Interviewer: The target is a helix-turn-helix protein from Eubacteriales: MGEKNEKRTNYYVRLGLNIALQRKLKKMTQADLADKIGISRTHLSNIEAMNTVTSVSLDVIFDIARALEIEPDVLFKMS

The starting nanobody, numbered sequentially along its chain, is: DVQLVESGGGLVQPGGSLRLSCAASESISNAYFLAWYRQGPGEQRELVAVIFQLGITMYADSVKGRFTISRDNAKNMVYLLMSNLRPEDTAVYYCNRDGLGPWGQGTQVTVSS

Predicted complex (target, then binder):
């Protein structure tokens, strides 16, 4: 029970970190990316937060990938 | 399995500095990211700093401007330079590869007035 919840938490945190990484590689601010995909900067900040779990819809994930000009699987890299 | 061994902890006064080291048994060049976590008494383990393969770093808000993560791929080492330490930084510090277990023994950092 606790191990399963911890593993899910790690995946969400890792997704947020990958989003932040790819955004930084494209030299975009959180405001730039949020504007491009039509969400608030605060929402994007919560998605990227290092120690906060924020769920993300597939639509938003695909919008992020499109805005960053990367394939969506890059955001799910686990190793 | 990659083995990660933390060292460099100790007792330090508030405002002091400390450098933590993490020795990896295998190459870290292909790690997607390397990270330092910490766990205070009765607390959940929290992510403190991350360094990605390309050198981009990220920090928890609580340590921004005070801590610096670095890596030396040739020596298979990860470092955490901690400056301006505070009592709330007291914790066992763990390094980790790609956010996955298993966890090492960690190294204790104690900041006491």
């Amino acid at each position: 029970m606790g191990e399963k919840n911890e593993k899910r938490t790690n995946y969400y945190v890792r997704l947020g970190l990958n989003i932040a990484l790819q955004r930084k590689l494209k030299k975009m601010t959180q405001a730039d990316l949020a504007d491009k995909i039509g969400i608030s900067r605060t929402h994007l900040s919560n998605i990227e937060a290092m120690n906060t779990v924020t769920s993300v819809s597939l639509d938003v994930i695909f919008d992020i990938a499109r805005a960053l000009e990367i394939e969506p699987d890059v955001l799910f890299k686990m190793s | 399995d990659v083995q990660l061994v933390e060292s460099g902890g100790g007792l330090v006064q508030p405002g002091g500095s400390l450098r933590l080291s993490c020795a990896a048994s295998e190459s870290i060049s292909n790690a997607y990211f390397l990270a330092w976590y910490r766990q205070g008494p009765g607390e959940q383990r929290e992510l403190v700093a991350v360094i990605f393969q390309l050198g981009i770093t990220m920090y928890a808000d609580s340590v921004k401007g005070r801590f610096t993560i670095s890596r030396d791929n040739a020596k298979n080492m990860v470092y955490l330079l901690m400056s301006n330490l505070r009592p709330e930084d007291t914790a066992v510090y763990y390094c980790n590869r790609d956010g996955l277990g298993p966890w090492g023994q960690g190294t204790q950092v104690t900041v006491s007035s």

Designer: All structures and effects described here are predicted rather than measured, so real binding may differ.

Interviewer: Does combining Y32->F, V50->F, F52->Y and D98->Q in the binder reduce binding?

Designer: Yes, it reduces predicted binding. Originally, binder Y32 hydrogen-bonds to target N18, binder V50 and F52 cover target L17, and the binder's D98 backbone bonds to target R14. Phenylalanine at 32 lacks the hydrogen-bonding hydroxyl, but the variant cannot be placed reliably, and no single substitution can be blamed. The starting design remains the template, the best so far, on which the next variant is built.

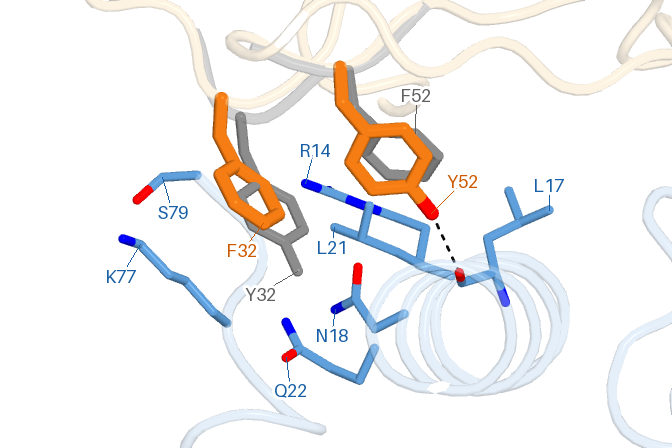
Y32->F and F52->Y near target L17, N18 and L21, with old side chains gray, new ones orange and target residues blue. Each close-up shows one of several predicted models, with close polar atoms joined by dashes; some don't hold up in repeat predictions, and the text doesn't count them.

Interviewer: Suppose L100->Y were present in CDR3. Would this become a poorer binder?

Designer: Yes, a poorer one is predicted. The leucine has no consistent contact with the target, and with tyrosine the binder's placement is uncertain, so contacts do not explain the loss.

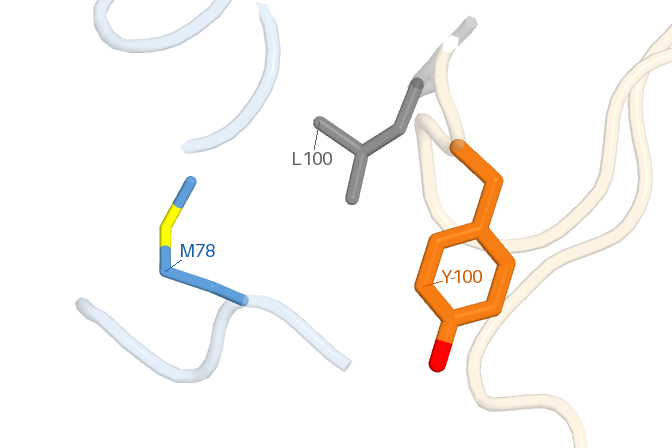
L100->Y near target M78, with the variant laid onto the template's pose.

Interviewer: In which direction do F52->M, I56->F, Y59->F and G99->S together push binding?

Designer: Downward, in the prediction. In the template, F52 and I56 cover a hydrophobic strip of target helix, L17, L21 and L25, while binder Y59 and G99 only graze target M50 and N10, respectively. Reshaping the side chains over that strip may spoil the fit, but no dependable pose emerges to show it.

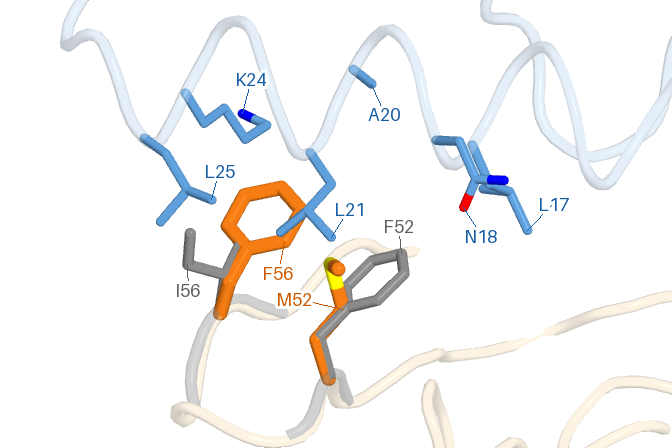
I56->F and F52->M near target L17, L21 and L25, laid onto the template's pose.

Interviewer: Would I56->L alone be a gain or a loss?

Designer: A predicted loss. This CDR2 isoleucine rests against target L21 and L25, whereas the leucine variant has no clear placement. The two side chains are equal in size, so branching next to the backbone may be what suits this spot.

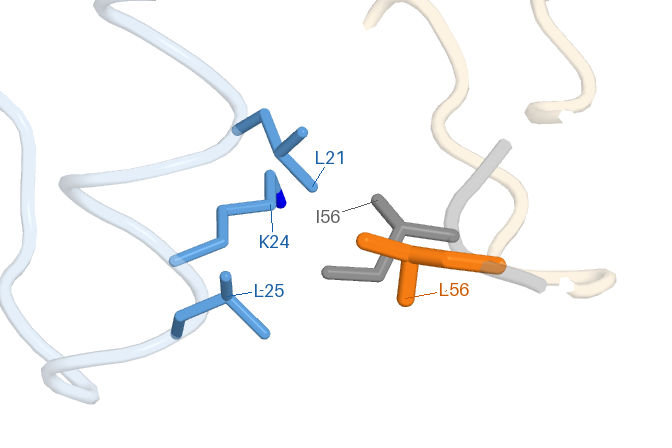
I56->L beside target L21, K24 and L25.

Interviewer: Does F33->Y in CDR1 reduce binding?

Designer: No, it increases predicted binding, and this variant becomes the template. Phenylalanine lies against target R14, while tyrosine only brushes R14 and L17. Elsewhere, the backbone of binder D98 gains a hydrogen bond to target N10, so the benefit may be indirect.

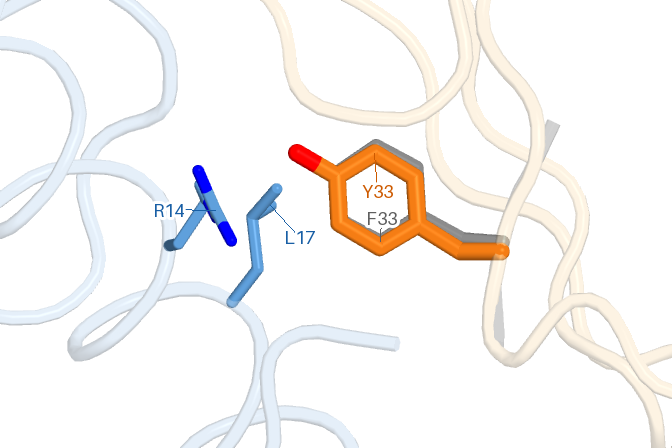
F33->Y beside target R14 and L17.

Interviewer: Suppose M58->L were present in CDR2. Would the binder be poorer?

Designer: No, it is expected to be about as good, and the template keeps methionine. Both side chains contact target A20 and K24, but leucine exchanges target L21 for L17, which binder L47 now also reaches. That looks like an even trade of hydrophobic contacts.

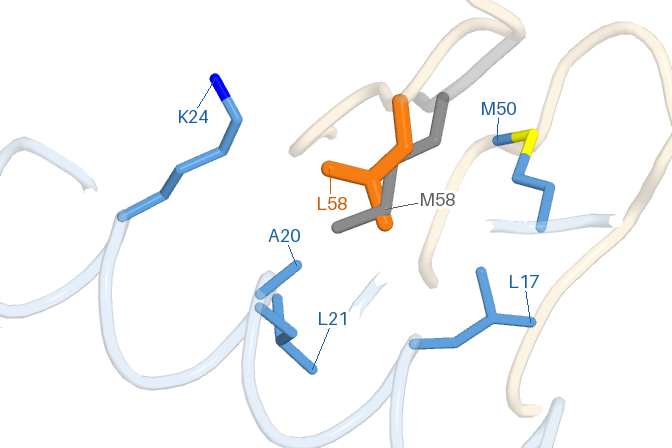
M58->L among target L17, A20, L21 and K24.

Interviewer: In which direction does L54->V, also in CDR2, push binding?

Designer: Upward, as modelled, so valine joins the template. Leucine skims target L25, and valine skims both L21 and L25. A shorter side chain may sit more comfortably at the strip's edge, though such faint contacts hardly explain the gain.

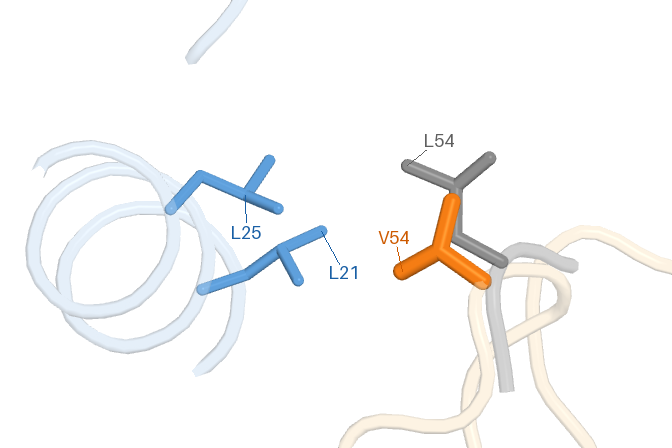
L54->V near target L21 and L25.

Interviewer: Would Y33->F, M58->L, D98->E and L100->Y together be a gain or a loss?

Designer: A predicted gain, and all four enter the template. The restored F33 presses against target L17, which tyrosine only brushes. Binder L58 again trades target L21 for L17, while binder L47 gains contact with target L17, and binder V50 with target M50.

In CDR3, the backbone hydrogen bond from position 98 moves from target N10 to R14, and glutamate also reaches target S79. Leucine at 100 by now lies against target K7 and N10; tyrosine instead lies along target R14 and hydrogen-bonds to the backbone of target M78. An aromatic ring is a good partner for arginine, but no substitution can take sole credit. Since L100->Y alone is unfavorable in the starting design, context seems to matter.

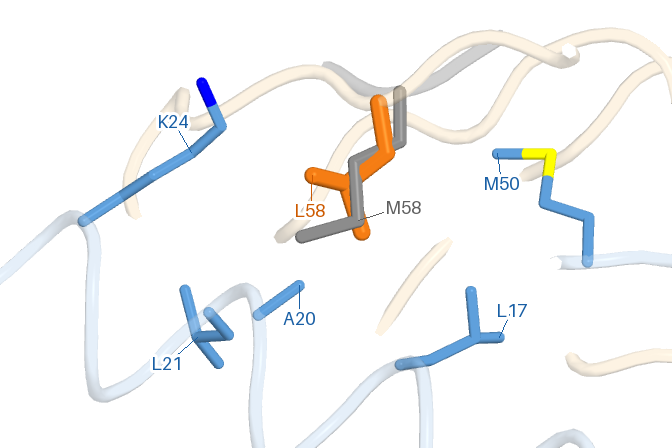
M58->L with target L17, A20, L21, K24 and M50.

Interviewer: Does F52->Y in CDR2 reduce binding?

Designer: Yes, predicted binding falls sharply. Phenylalanine sits against target L17 and L21. Tyrosine keeps the L21 contact and hydrogen-bonds to the L17 backbone. Although binder F33 gains target R14, binder Y32 loses its packing against target N18, and binder Y100 its bond to target M78. Accommodating a hydroxyl on this hydrophobic patch may disturb the surrounding fit.

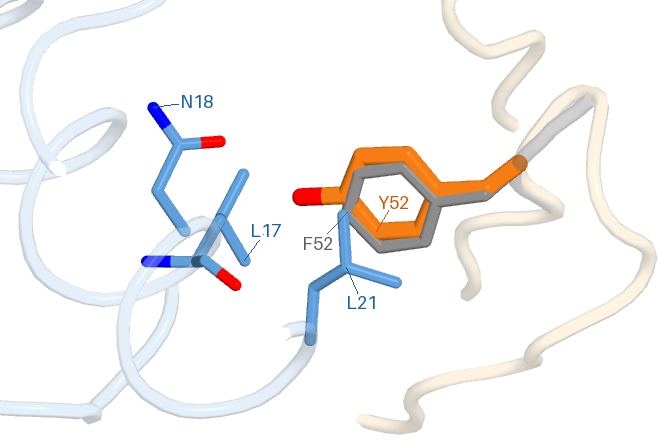
F52->Y beside target L17, N18 and L21.

Interviewer: Suppose E98->W were present. Would this be a poorer binder?

Designer: Yes, a far poorer one, by prediction. The backbone bond to target R14 and the contact with S79 disappear, and tryptophan merely grazes target D73 and K77. The binder shifts, its L47 and V50 leaving target L17 and its Y32 loosening against target N18. The large ring system probably does not fit here.

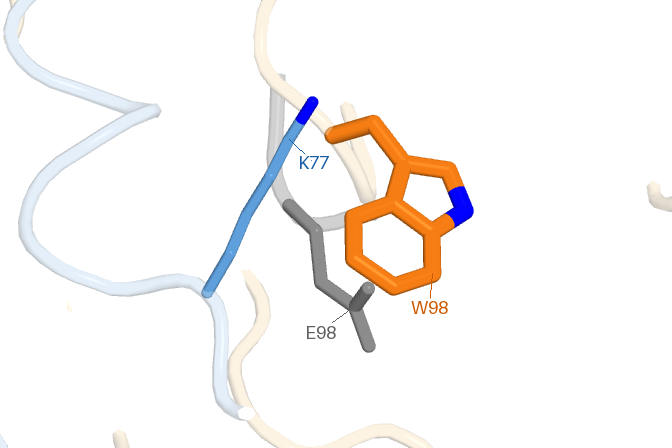
E98->W near target K77, with the old binder laid onto the new pose.

Interviewer: In which direction does N30->S in CDR1 push binding?

Designer: Nowhere; predicted binding stays put, and so does the template. Neither side chain engages the target consistently, which probably explains the tolerance. Binder Y32 loses its packing against target N18 without evident cost.

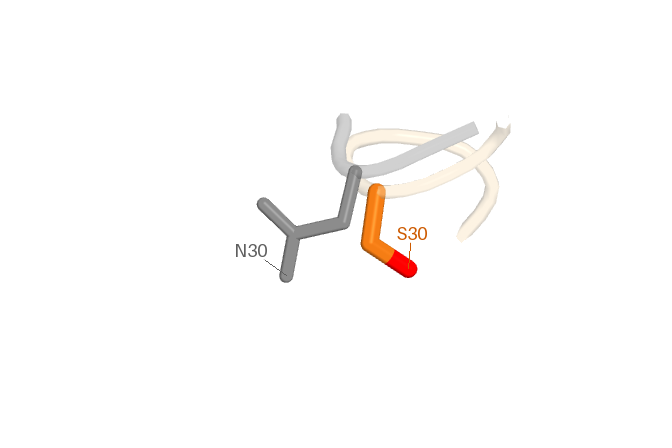
N30->S, with no target residue close enough to be drawn.

Interviewer: Would Y32->R, L58->I, E98->Y and Y100->P together be a gain or a loss?

Designer: A large predicted loss. In the template, Y32 hydrogen-bonds to target N18 and nestles among L21, K77 and S79. Binder L58 meets the target helix, and binder E98 and Y100 hold target R14. The variant has no trustworthy pose. Arginine might be repelled by target K77, and proline cannot reproduce tyrosine's bond to target M78, but the effects cannot be separated.

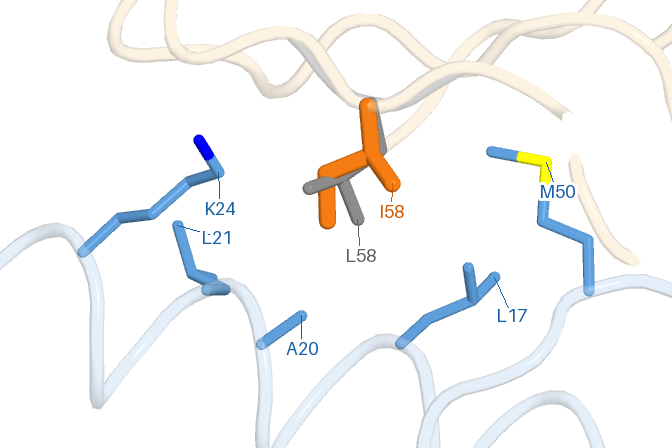
L58->I near target L17, A20 and K24, laid onto the template's pose.

Interviewer: Does I56->V reduce binding?

Designer: No, computed binding holds, though the template keeps isoleucine. Valine contacts the same target residues, L21, K24 and L25, while binder Y32 loses its packing against target N18. Unlike leucine, valine branches next to the backbone, supporting the idea that this shape matters.

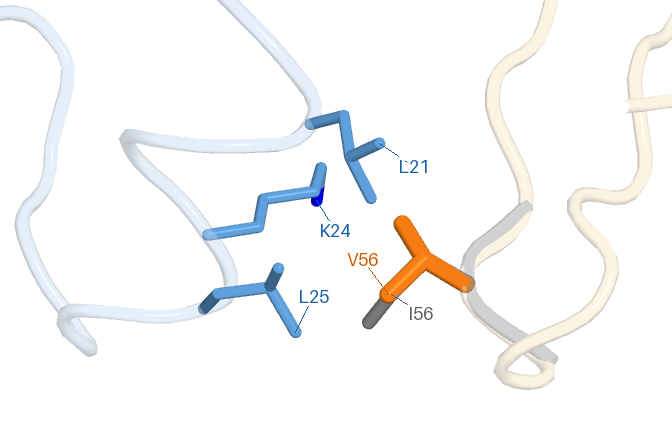
I56->V beside target L21, K24 and L25.

Interviewer: Suppose Y32->L were present. Would the binder be poorer?

Designer: Yes, much poorer in the prediction. Leucine touches target M78 and S79 but gives up N18, L21 and K77. The pose shifts: binder D61 forms a salt bridge with target R41, binder L47 trades target L17 and M50 for A49, and binder V50 loses target M50. Tyrosine's ring and hydroxyl seem to position the binder across the target's helix and tail.

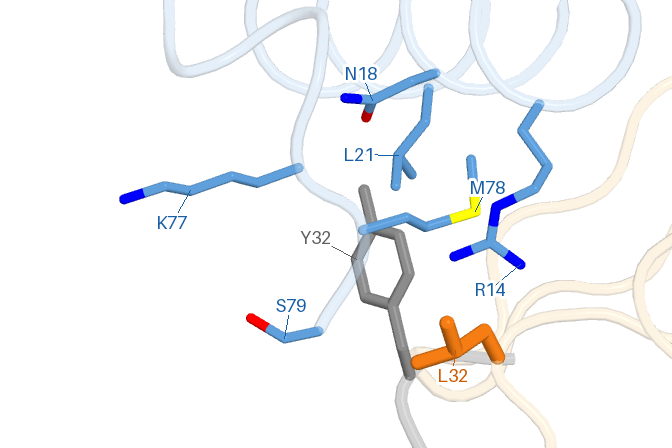
Y32->L among target N18, L21, K77, M78 and S79.

Interviewer: In which direction do F33->Y, I56->T, E98->D and Y100->D push binding?

Designer: Steeply downward, as modelled. The template uses these positions to contact the target's hydrophobic strip, R14 and tail, and the variant's contacts are too uncertain to read. Threonine keeps the branching at 56 but adds polarity, and aspartate at 100 removes the ring beside target R14. Either could contribute, but neither is isolated.

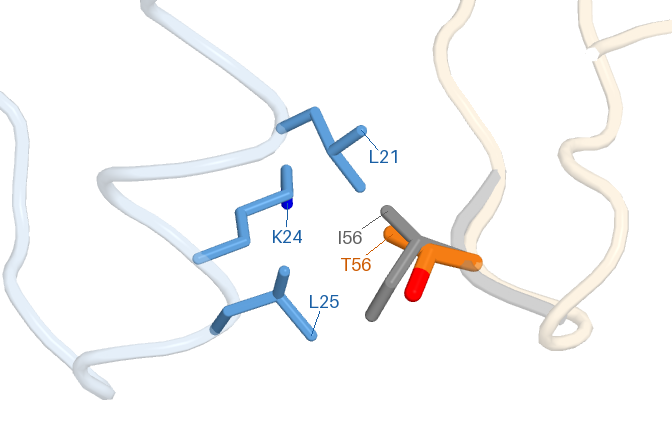
I56->T near target L21, K24 and L25, laid onto the template's pose.

Interviewer: Would E98->P be a gain or a loss?

Designer: An expected loss. Proline still touches target R14, but the backbone hydrogen bond and the S79 contact are gone. Binder Y100 loses its hold on target R14 and M78, although binder F33 now contacts both. Proline restricts the backbone and lacks an amide hydrogen, so it may reshape CDR3.

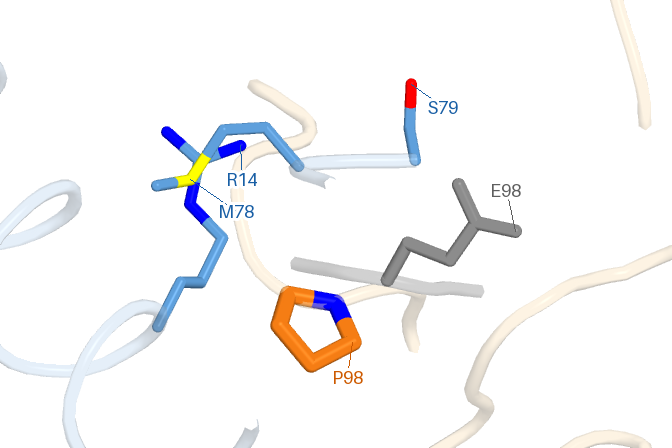
E98->P near target R14, M78 and S79.

Interviewer: Does Y32->P reduce binding?

Designer: Yes, it greatly reduces predicted binding. Tyrosine's bond to target N18 and its surrounding contacts vanish, proline finds no lasting partner, and the binder adopts a different pose. As with leucine, this suggests a lost anchor, perhaps compounded by a distorted loop.

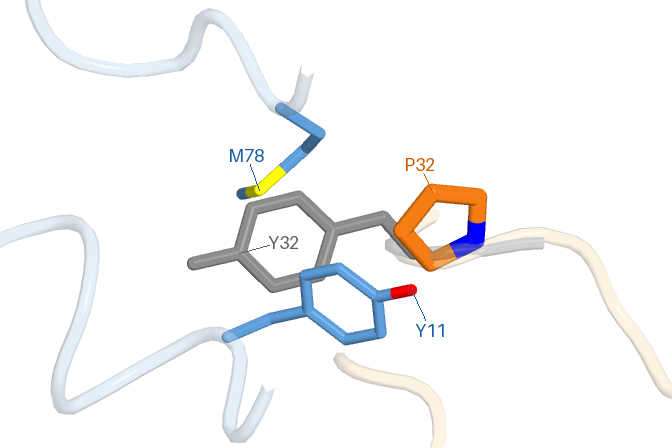
Y32->P with target Y11 and M78, the old binder laid onto the new pose.

Interviewer: Which design is best overall?

Designer: The template carrying L54->V, M58->L, D98->E and L100->Y, with position 33 back to phenylalanine. It is predicted to bind far better than the start, with a confidently modelled interface: DVQLVESGGGLVQPGGSLRLSCAASESISNAYFLAWYRQGPGEQRELVAVIFQVGITLYADSVKGRFTISRDNAKNMVYLLMSNLRPEDTAVYYCNREGYGPWGQGTQVTVSS

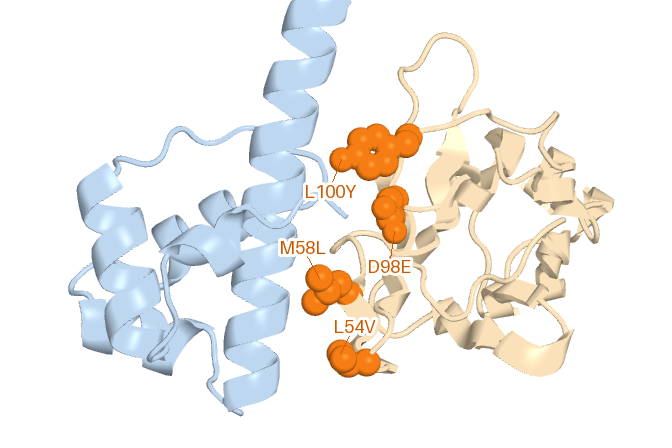
The whole final complex, with the target pale blue, the binder pale orange and side chains that differ from the start as orange spheres.

Interviewer: What does this target want from a binder?

Designer: The predictions favor hydrophobic cover for the target's helical face, L17, A20, L21, K24 and L25, and for its loop residue M50. Binder F33, L47, V50, F52, I56 and L58 supply it, and the framework residue L47 adds a backbone bond to target N51. The preferred side chains are phenylalanine at 52, isoleucine or valine at 56, leucine or methionine at 58, and valine at the peripheral 54.

They also favor binder Y32 bonding to target N18 and, in combination, binder E98 and Y100 linking target R14 to the tail at M78 and S79. They argue against replacing Y32, adding a hydroxyl at 52, using leucine at 56, or placing tryptophan or proline at 98. Here a new hydrogen bond or salt bridge does not appear to make up for disturbing the existing fit.